Engineer: The target is an L,D-transpeptidase catalytic domain-containing protein from an unclassified Bacteriovorax, possibly just one domain of it. The site is a largely hydrophobic patch of helices and loops.

Target sequence: MKKLIATILLFVSFNVFAEVDEIIIYKSSRQMFLMEKGNIFKEYSIRLSVKHNIPFFGMGPKRLRGDNRTPEGEYKVIRHVTEDWSNFKKSLLINYPNKADIKWGKENGYSVKELGDAIQIHGTPKRIDRSLKQFAMKYLGWMIDDEKELEEVLQKYIYPYKDWTNGCVAVNDNEIDEILKLVKKGTPVRIYRSNPSIIERLNNIGLAL

Starting minibinder, 78 residues: SKSPLERQLEFVEYATAGARRALKKSAEEGGESKEEILEKFRKGVFANRDLVLDDPAEKEAVERRQLEREAQLKKEAS

Predicted complex (target, then binder):
């Protein structure tokens, strides 16, 4: 009786599980939500490019390769990346540029190639970015014994706290591990400049007066 | 979880341990001078602080801790 009840409960638990059906990203607040049927299932703090901290320049969507901006619009997950396809240890690849981006490119005289590609939601890189490595070795190399120790310093003191991407969306390595378990190919990814609930909350406080 | 400031103060302690190792190695094997090692310690702390922190008051807190640790390292190496 007790063994059968425990087996049934485990089976029911396995068959009734949360399934993430949407990813929502708000660039200005550095938030990412995994949604389930309109409810927030998980929330992450994300990091973007330092470009998004510059007034005026930081407010716009990605338009061109090398602009270091994160796209805005409606996308989808097209691949889990867990192997040698990317400089990131693990990631979700999204379908930037989408049809709307390509249309914008054509209207403004840009090829699809000129718009960029390979926009990912990712953890930390496999190889340290050349510029970041040169900086770290210049100032910290005297006390760091090897590349393993350098990686530990970056992981502990830098990657969690500073915008460091070139247009992708960064989370911590334990967070991307969780996201890859929860998110399937084809999942919608909606990227917005600002969280409307923050704007609505400010309006309610100010307008109620 | 720890704030960026708390992490930078922990980084000062980590860098102090690194400087202590470098000073001991220099005293035993030669190579870089005490002054060269202390200058690298100072520059490394400030570069890392400036990469992570924007607030002047927080930067000053890290500088104060760095000066305290530098004084300790000088005394230990004398």
């Amino acid at each position: 009786m007790k063994k059968l009840i425990a087996t049934i409960l485990l089976f029911v638990s396995f068959n009734v599980f949360a399934e993430v059906d949407e990813i929502i990203i708000y660039k200005s607040s550095r938030q990412m939500f995994l949604m389930e049927k309109g409810n927030i299932f998980k929330e992450y703090s994300i990091r973007l490019s330092v470009k998004h901290n510059i007034p005026f320049f930081g407010m716009g969507p990605k338009r061109l390769r090398g602009d270091n901006r994160t796209p805005e619009g409606e996308y989808k997950v097209i691949r889990h990346v867990t192997e040698d396809w990317s400089n990131f240890k693990k990631s979700l690849l999204i379908n930037y540029p989408n049809k709307a981006d390509i249309k914008w490119g054509k209207e403004n005289g840009y090829s699809v190639k000129e718009l960029g590609d390979a926009i990912q939601i990712h953890g930390t890189p496999k190889r340290i970015d050349r510029s970041l490595k040169q900086f770290a070795m210049k100032y910290l190399g005297w006390m760091i014994d090897d590349e393993k120790e350098l990686e530990e310093v970056l992981q502990k003191y830098i990657y969690p706290y500073k915008d460091w991407t070139n247009g992708c969306v960064a989370v911590n390595d334990n967070e991307i591990d969780e996201i890859l378990k929860l998110v399937k190919k084809g999942t919608p990814v909606r990227i917005y400049r600002s969280n409307p609930s923050i704007i609505e909350r400010l309006n309610n406080i100010g307008l109620a007066l | 979880s720890k704030s960026p400031l708390e992490r930078q103060l922990e980084f000062v302690e980590y860098a102090t341990a690194g400087a202590r190792r470098a000073l001991k190695k220099s005293a035993e094997e030669g190579g870089e001078s005490k002054e060269e090692i202390l200058e690298k310690f100072r520059k490394g702390v400030f570069a890392n602080r400036d990469l992570v922190l924007d607030d002047p008051a927080e930067k000053e807190a890290v500088e104060r801790r760095q000066l305290e640790r530098e004084a300790q390292l000088k005394k230990e190496a004398s």

Analyst: Every structure and binding outcome here is a computed prediction, with no experiment behind it. Two binder helices cover the patch, the first reaching target Met143, Tyr157 and Tyr161, the second target Phe135, Tyr139 and Ile158. Both meet target Trp142.

Engineer: What comes of changing the binder's tyrosine 14 to alanine and phenylalanine 41 to tyrosine?

Analyst: A much poorer predicted binder, with no reliable placement. Tyr14 lies against target Met143 and Val153 and hydrogen-bonds to Glu149, which alanine cannot do. Phe41 rests on target Trp142. Either edit could be responsible.

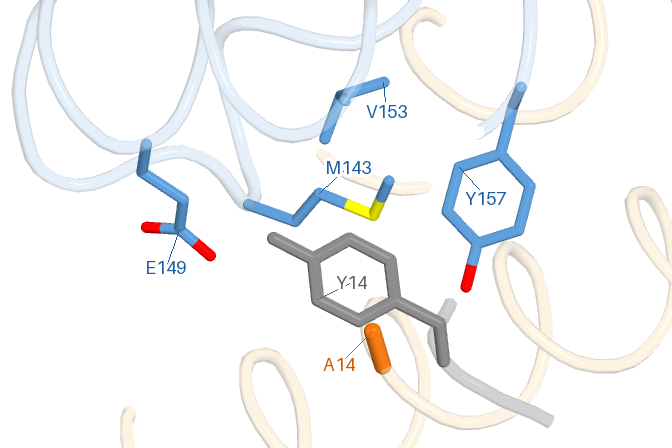
Tyrosine 14 to alanine near target Met143, Glu149 and Val153, with the old side chain gray, the new orange and target residues blue. Only one of the repeated predictions is pictured each time, with dashes for its possible hydrogen bonds; the description keeps to bonds found in a majority of the models.

Engineer: And alanine 15 to isoleucine, phenylalanine 41 to aspartate and alanine 47 to methionine?

Analyst: The predicted effect is strongly negative, and the docking is uncertain. Ala15 sits against target Met143, and Ala47 against Phe135 and Tyr139, so larger groups may not fit. Aspartate also puts charge where a ring meets target Trp142.

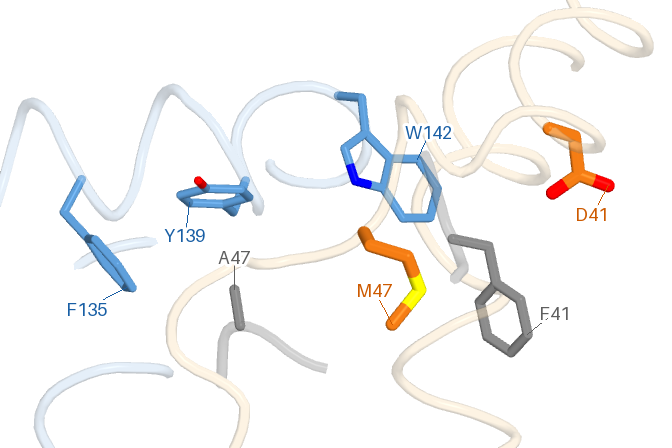
Alanine 47 to methionine and phenylalanine 41 to aspartate, with target Phe135, Tyr139 and Trp142.

Engineer: How about arginine 7 to lysine, phenylalanine 11 to isoleucine and phenylalanine 41 to tyrosine?

Analyst: This is a far poorer predicted binder, without a dependable pose. Lysine keeps Arg7's positive charge beside target Lys156 but may miss its hydrogen bond to Tyr161. Branched isoleucine may fit badly where Phe11 meets target Leu140, Met143 and Tyr157.

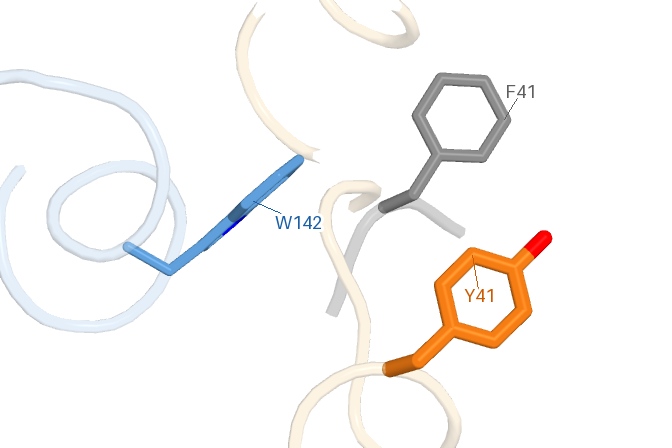
Phenylalanine 41 to tyrosine beside target Trp142.

Engineer: What about glutamate 10 to aspartate with phenylalanine 41 to tyrosine?

Analyst: The predicted effect is large and negative, leaving no credible arrangement. Glu10 only grazes target Lys156 and Tyr157, so suspicion falls on the added hydroxyl near Trp142, though that edit never appears alone.

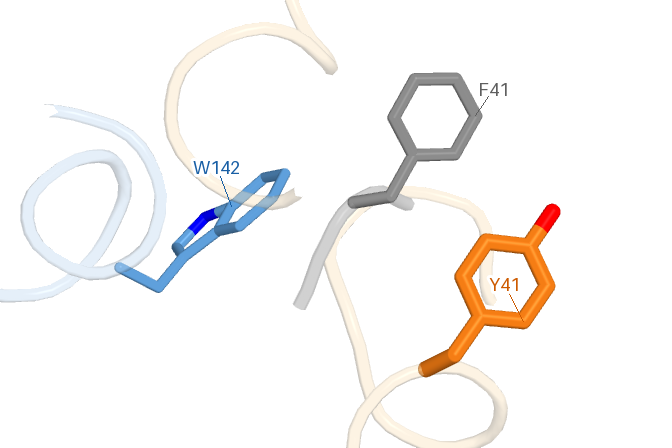
Target Trp142 with the edit of phenylalanine 41 to tyrosine.

Engineer: Arginine 7 to methionine and glycine 18 to alanine?

Analyst: That gives a better predicted binder, which becomes the running best. Met7 gives up the hydrogen bond to target Tyr161 but removes the like charge beside Lys156, packing against both and Tyr157. Ala18 settles against target Trp142 and Met143, which glycine hardly reaches. Charge relief and closer packing could both contribute.

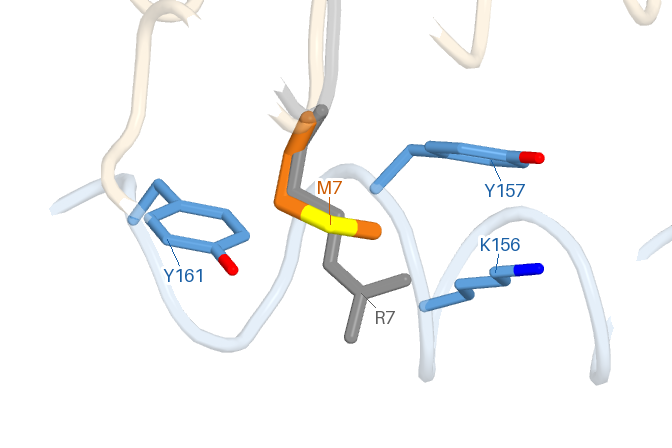
Arginine 7 to methionine among target Lys156, Tyr157 and Tyr161.

Engineer: From there, glutamate 10 to arginine, phenylalanine 11 to methionine and leucine 51 to aspartate?

Analyst: The predicted effect is sharply negative, with no trustworthy pose. In the running best, Glu10 forms a salt bridge with target Lys156, which arginine would repel. Position 11 loses its ring, and aspartate brings charge to Leu51's greasy contact with target Phe135 and Ile158.

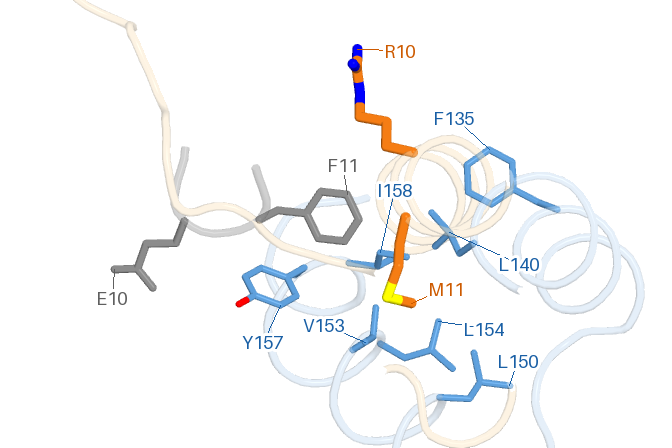
Phenylalanine 11 to methionine and glutamate 10 to arginine, with target residues including Leu140, Val153 and Tyr157.

Engineer: What follows from proline 4 to alanine, glutamate 10 to aspartate and asparagine 48 to valine?

Analyst: The predicted effect is positive, and all three carry into the running best. Asn48 only skims target Phe135, Leu140 and Ile158, whereas nonpolar Val48 packs against them, a plausible source of the gain. Ala4 keeps the contact with target Tyr161, and binder Gln8 gains a hydrogen bond to Tyr157's backbone. Asp10 loses the salt bridge, which therefore seems dispensable.

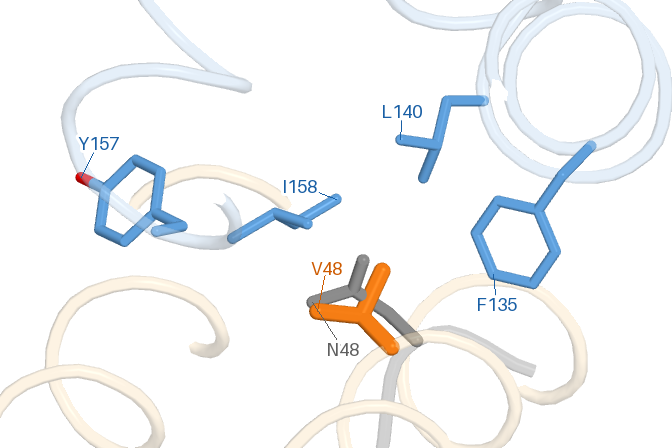
Asparagine 48 to valine beside target Phe135, Leu140 and Ile158.

Engineer: And methionine 7 to glutamine, lysine 43 to aspartate and alanine 47 to serine?

Analyst: They make a much poorer predicted binder that cannot be placed with confidence. Lys43 only brushes target Tyr139. The other edits add polarity where Met7 meets target Tyr157 and Tyr161 and Ala47 meets Phe135 and Tyr139, perhaps burying unpartnered polar groups.

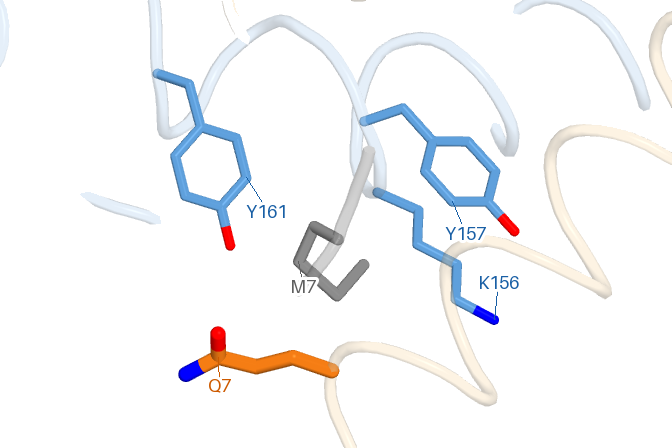
Methionine 7 to glutamine near target Lys156, Tyr157 and Tyr161.

Engineer: How does phenylalanine 11 to tyrosine fare with glycine 44 to leucine?

Analyst: The predicted effect is heavily negative, and no convincing pose emerges. Phe11 lies against target Met143 and Tyr157, where a hydroxyl may be unwelcome. Gly44 lightly touches target Tyr139 and Leu140, possibly leaving no room for leucine.

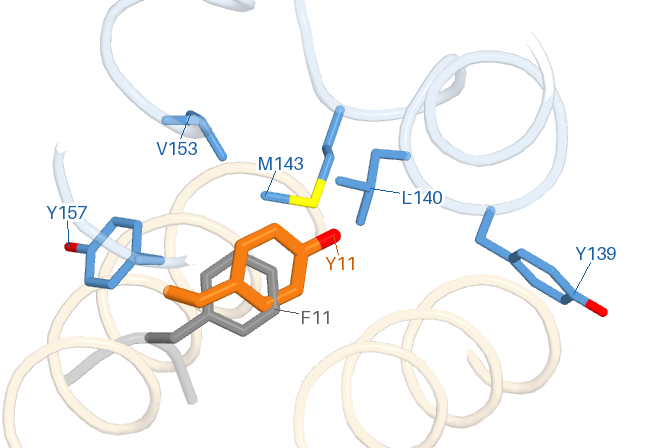
Phenylalanine 11 to tyrosine, with target Leu140, Met143 and Tyr157.

Engineer: Aspartate 10 to glutamate, alanine 22 to lysine and phenylalanine 46 to leucine?

Analyst: The predicted effect is about neutral, so the running best stays. Unlike Ala22, Lys22 reaches target Trp142 and hydrogen-bonds to its backbone, without evident net benefit. Position 10 remains marginal, and position 46 has no lasting target contact either way.

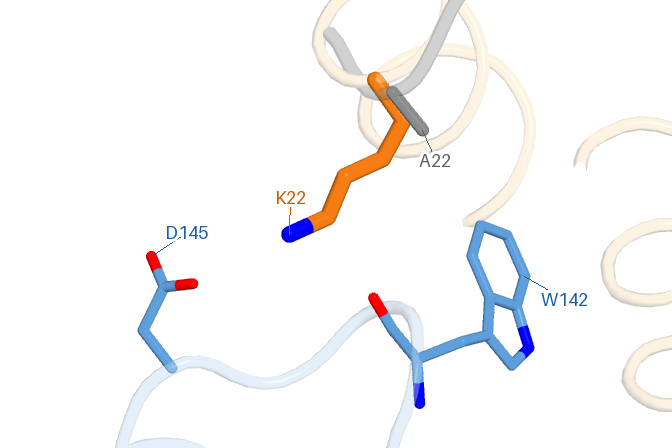
Alanine 22 to lysine near target Trp142 and Asp145.

Engineer: What about phenylalanine 11 to methionine, phenylalanine 41 to methionine and alanine 47 to glutamate?

Analyst: This design is a far poorer predicted binder, and it docks differently. Position 11 leaves target Met143 and Tyr157 for Ile54 and Phe57, while position 41 leaves Trp142 for Tyr139, Leu140 and Ile158. Glu47 trades packing on target Phe135 and Tyr139 for a salt bridge with Lys162. The new contacts apparently cannot replace the old.

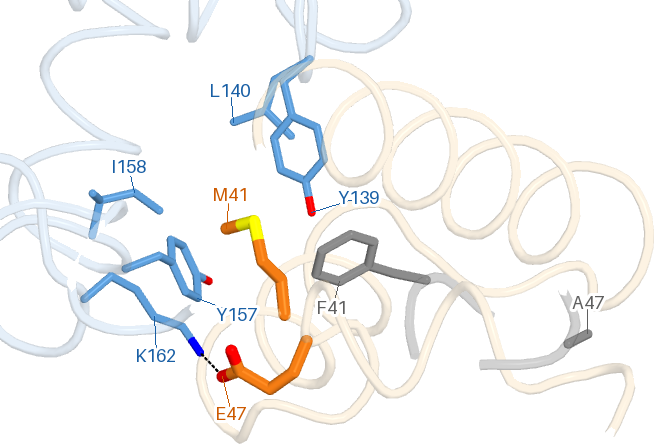
Phenylalanine 41 to methionine and alanine 47 to glutamate, with target Tyr139, Leu140, Ile158 and Lys162.

Engineer: And phenylalanine 11 to leucine, phenylalanine 41 to glutamine and lysine 43 to arginine?

Analyst: Predicted binding is essentially unchanged, and the edits are not kept. Leu11 holds target Tyr157 but loses Met143, Gln41 still meets Trp142, and position 43 stays peripheral. Binder Tyr14 loses target Tyr157, while Asp10 hydrogen-bonds to it and pairs with Lys156, perhaps compensating. Neither position 11 nor 41 strictly needs a ring, and the contacts do not explain why glutamine passes at 41 when the tyrosine designs fare badly.

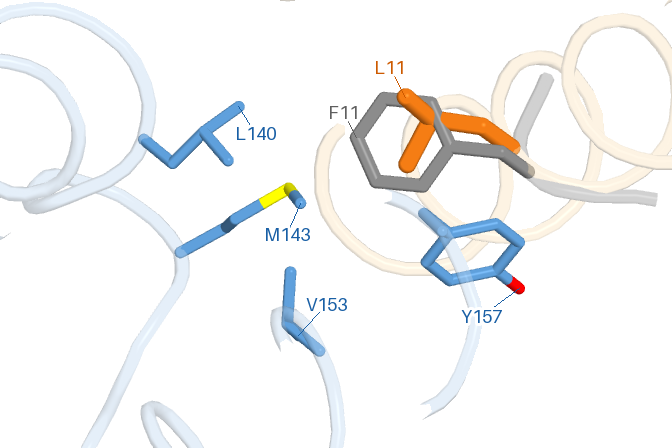
Phenylalanine 11 to leucine among target Leu140, Met143 and Tyr157.

Engineer: Leucine 51 to phenylalanine with valine 52 to phenylalanine?

Analyst: A much poorer predicted binder results. Phe51 keeps target Phe135 and Lys162 but loses Ile158, while Phe52 adds Ile158 and Lys162 to its Tyr161 contact. Binder Lys2 and Ala4 lose target Tyr161, and Met7 loses Lys156, suggesting that the bulk displaces the first helix.

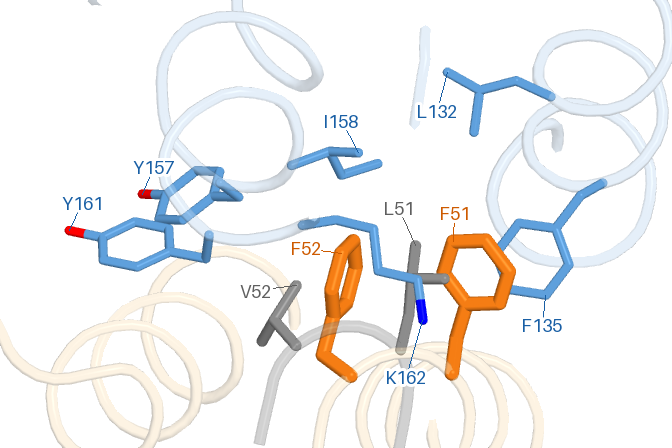
Leucine 51 and valine 52 to phenylalanine, with target Phe135, Ile158, Tyr161 and Lys162.

Engineer: What happens with phenylalanine 11 to alanine and alanine 15 to glutamate?

Analyst: The predicted effect is strongly negative, with the binder's position unresolved. Both original residues contact target Met143. Ala11 probably leaves a hollow, while Glu15 would press a charge against that nonpolar side chain.

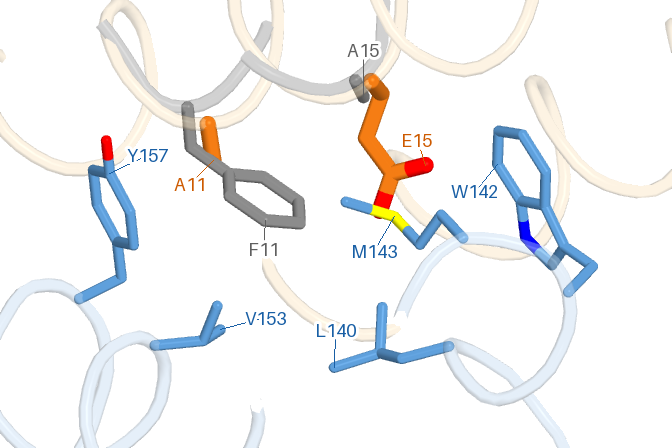
Alanine 15 to glutamate and phenylalanine 11 to alanine near target Trp142, Met143 and Tyr157.

Engineer: And alanine 18 to leucine with lysine 40 to isoleucine?

Analyst: The pair yields a far poorer predicted binder. Leu18 keeps target Met143 but swaps Trp142 for Ile144. Ile40 still touches Trp142, without Lys40's backbone hydrogen bond. Binder Phe11 and Tyr14 both lose Met143, so leucine may wedge the helix away.

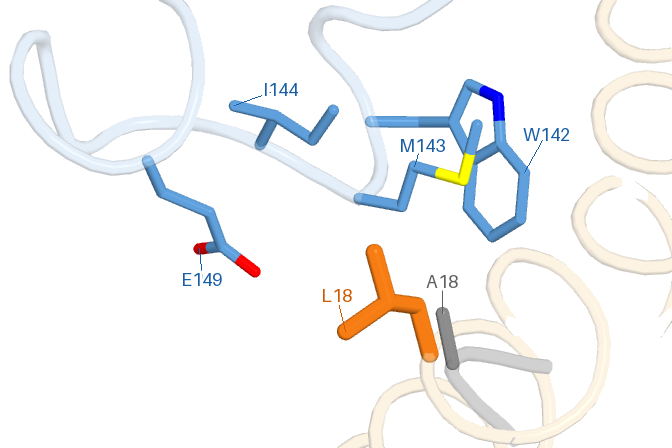
Alanine 18 to leucine beside target Trp142, Met143 and Ile144.

Engineer: Which design is best overall?

Analyst: The one combining proline 4 to alanine, arginine 7 to methionine, glutamate 10 to aspartate, glycine 18 to alanine and asparagine 48 to valine. It is a far better predicted binder than the start, with a confidently modelled interface.

Final sequence: SKSALEMQLDFVEYATAAARRALKKSAEEGGESKEEILEKFRKGVFAVRDLVLDDPAEKEAVERRQLEREAQLKKEAS

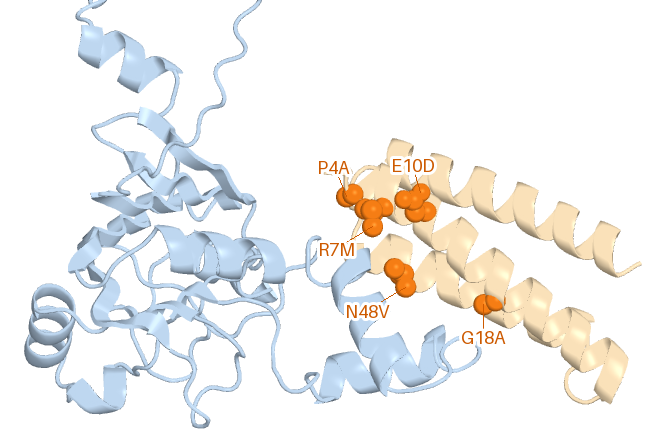
The final complex, target pale blue and binder pale orange, with side chains that differ from the start as orange spheres.

Engineer: What does this target want from a binder?

Analyst: The predictions favor snug nonpolar packing, though grouped edits leave individual credit uncertain. On the first helix, that means Met7 against target Lys156, Tyr157 and Tyr161, phenylalanine or perhaps leucine at 11, and Tyr14 reaching Met143 and Glu149. Small alanines at 15 and 18 suit target Met143.

On the second helix, they favor Lys40 and Phe41 at target Trp142, with glutamine apparently tolerated at 41. Compact Ala47, Val48, Leu51 and Val52 cover target Phe135, Tyr139, Ile158 and Tyr161. They argue against positive charge near target Lys156, tyrosine at 41, polar groups at 15, 47 and 51, and extra bulk at 15, 18, 44, 47, 51 and 52.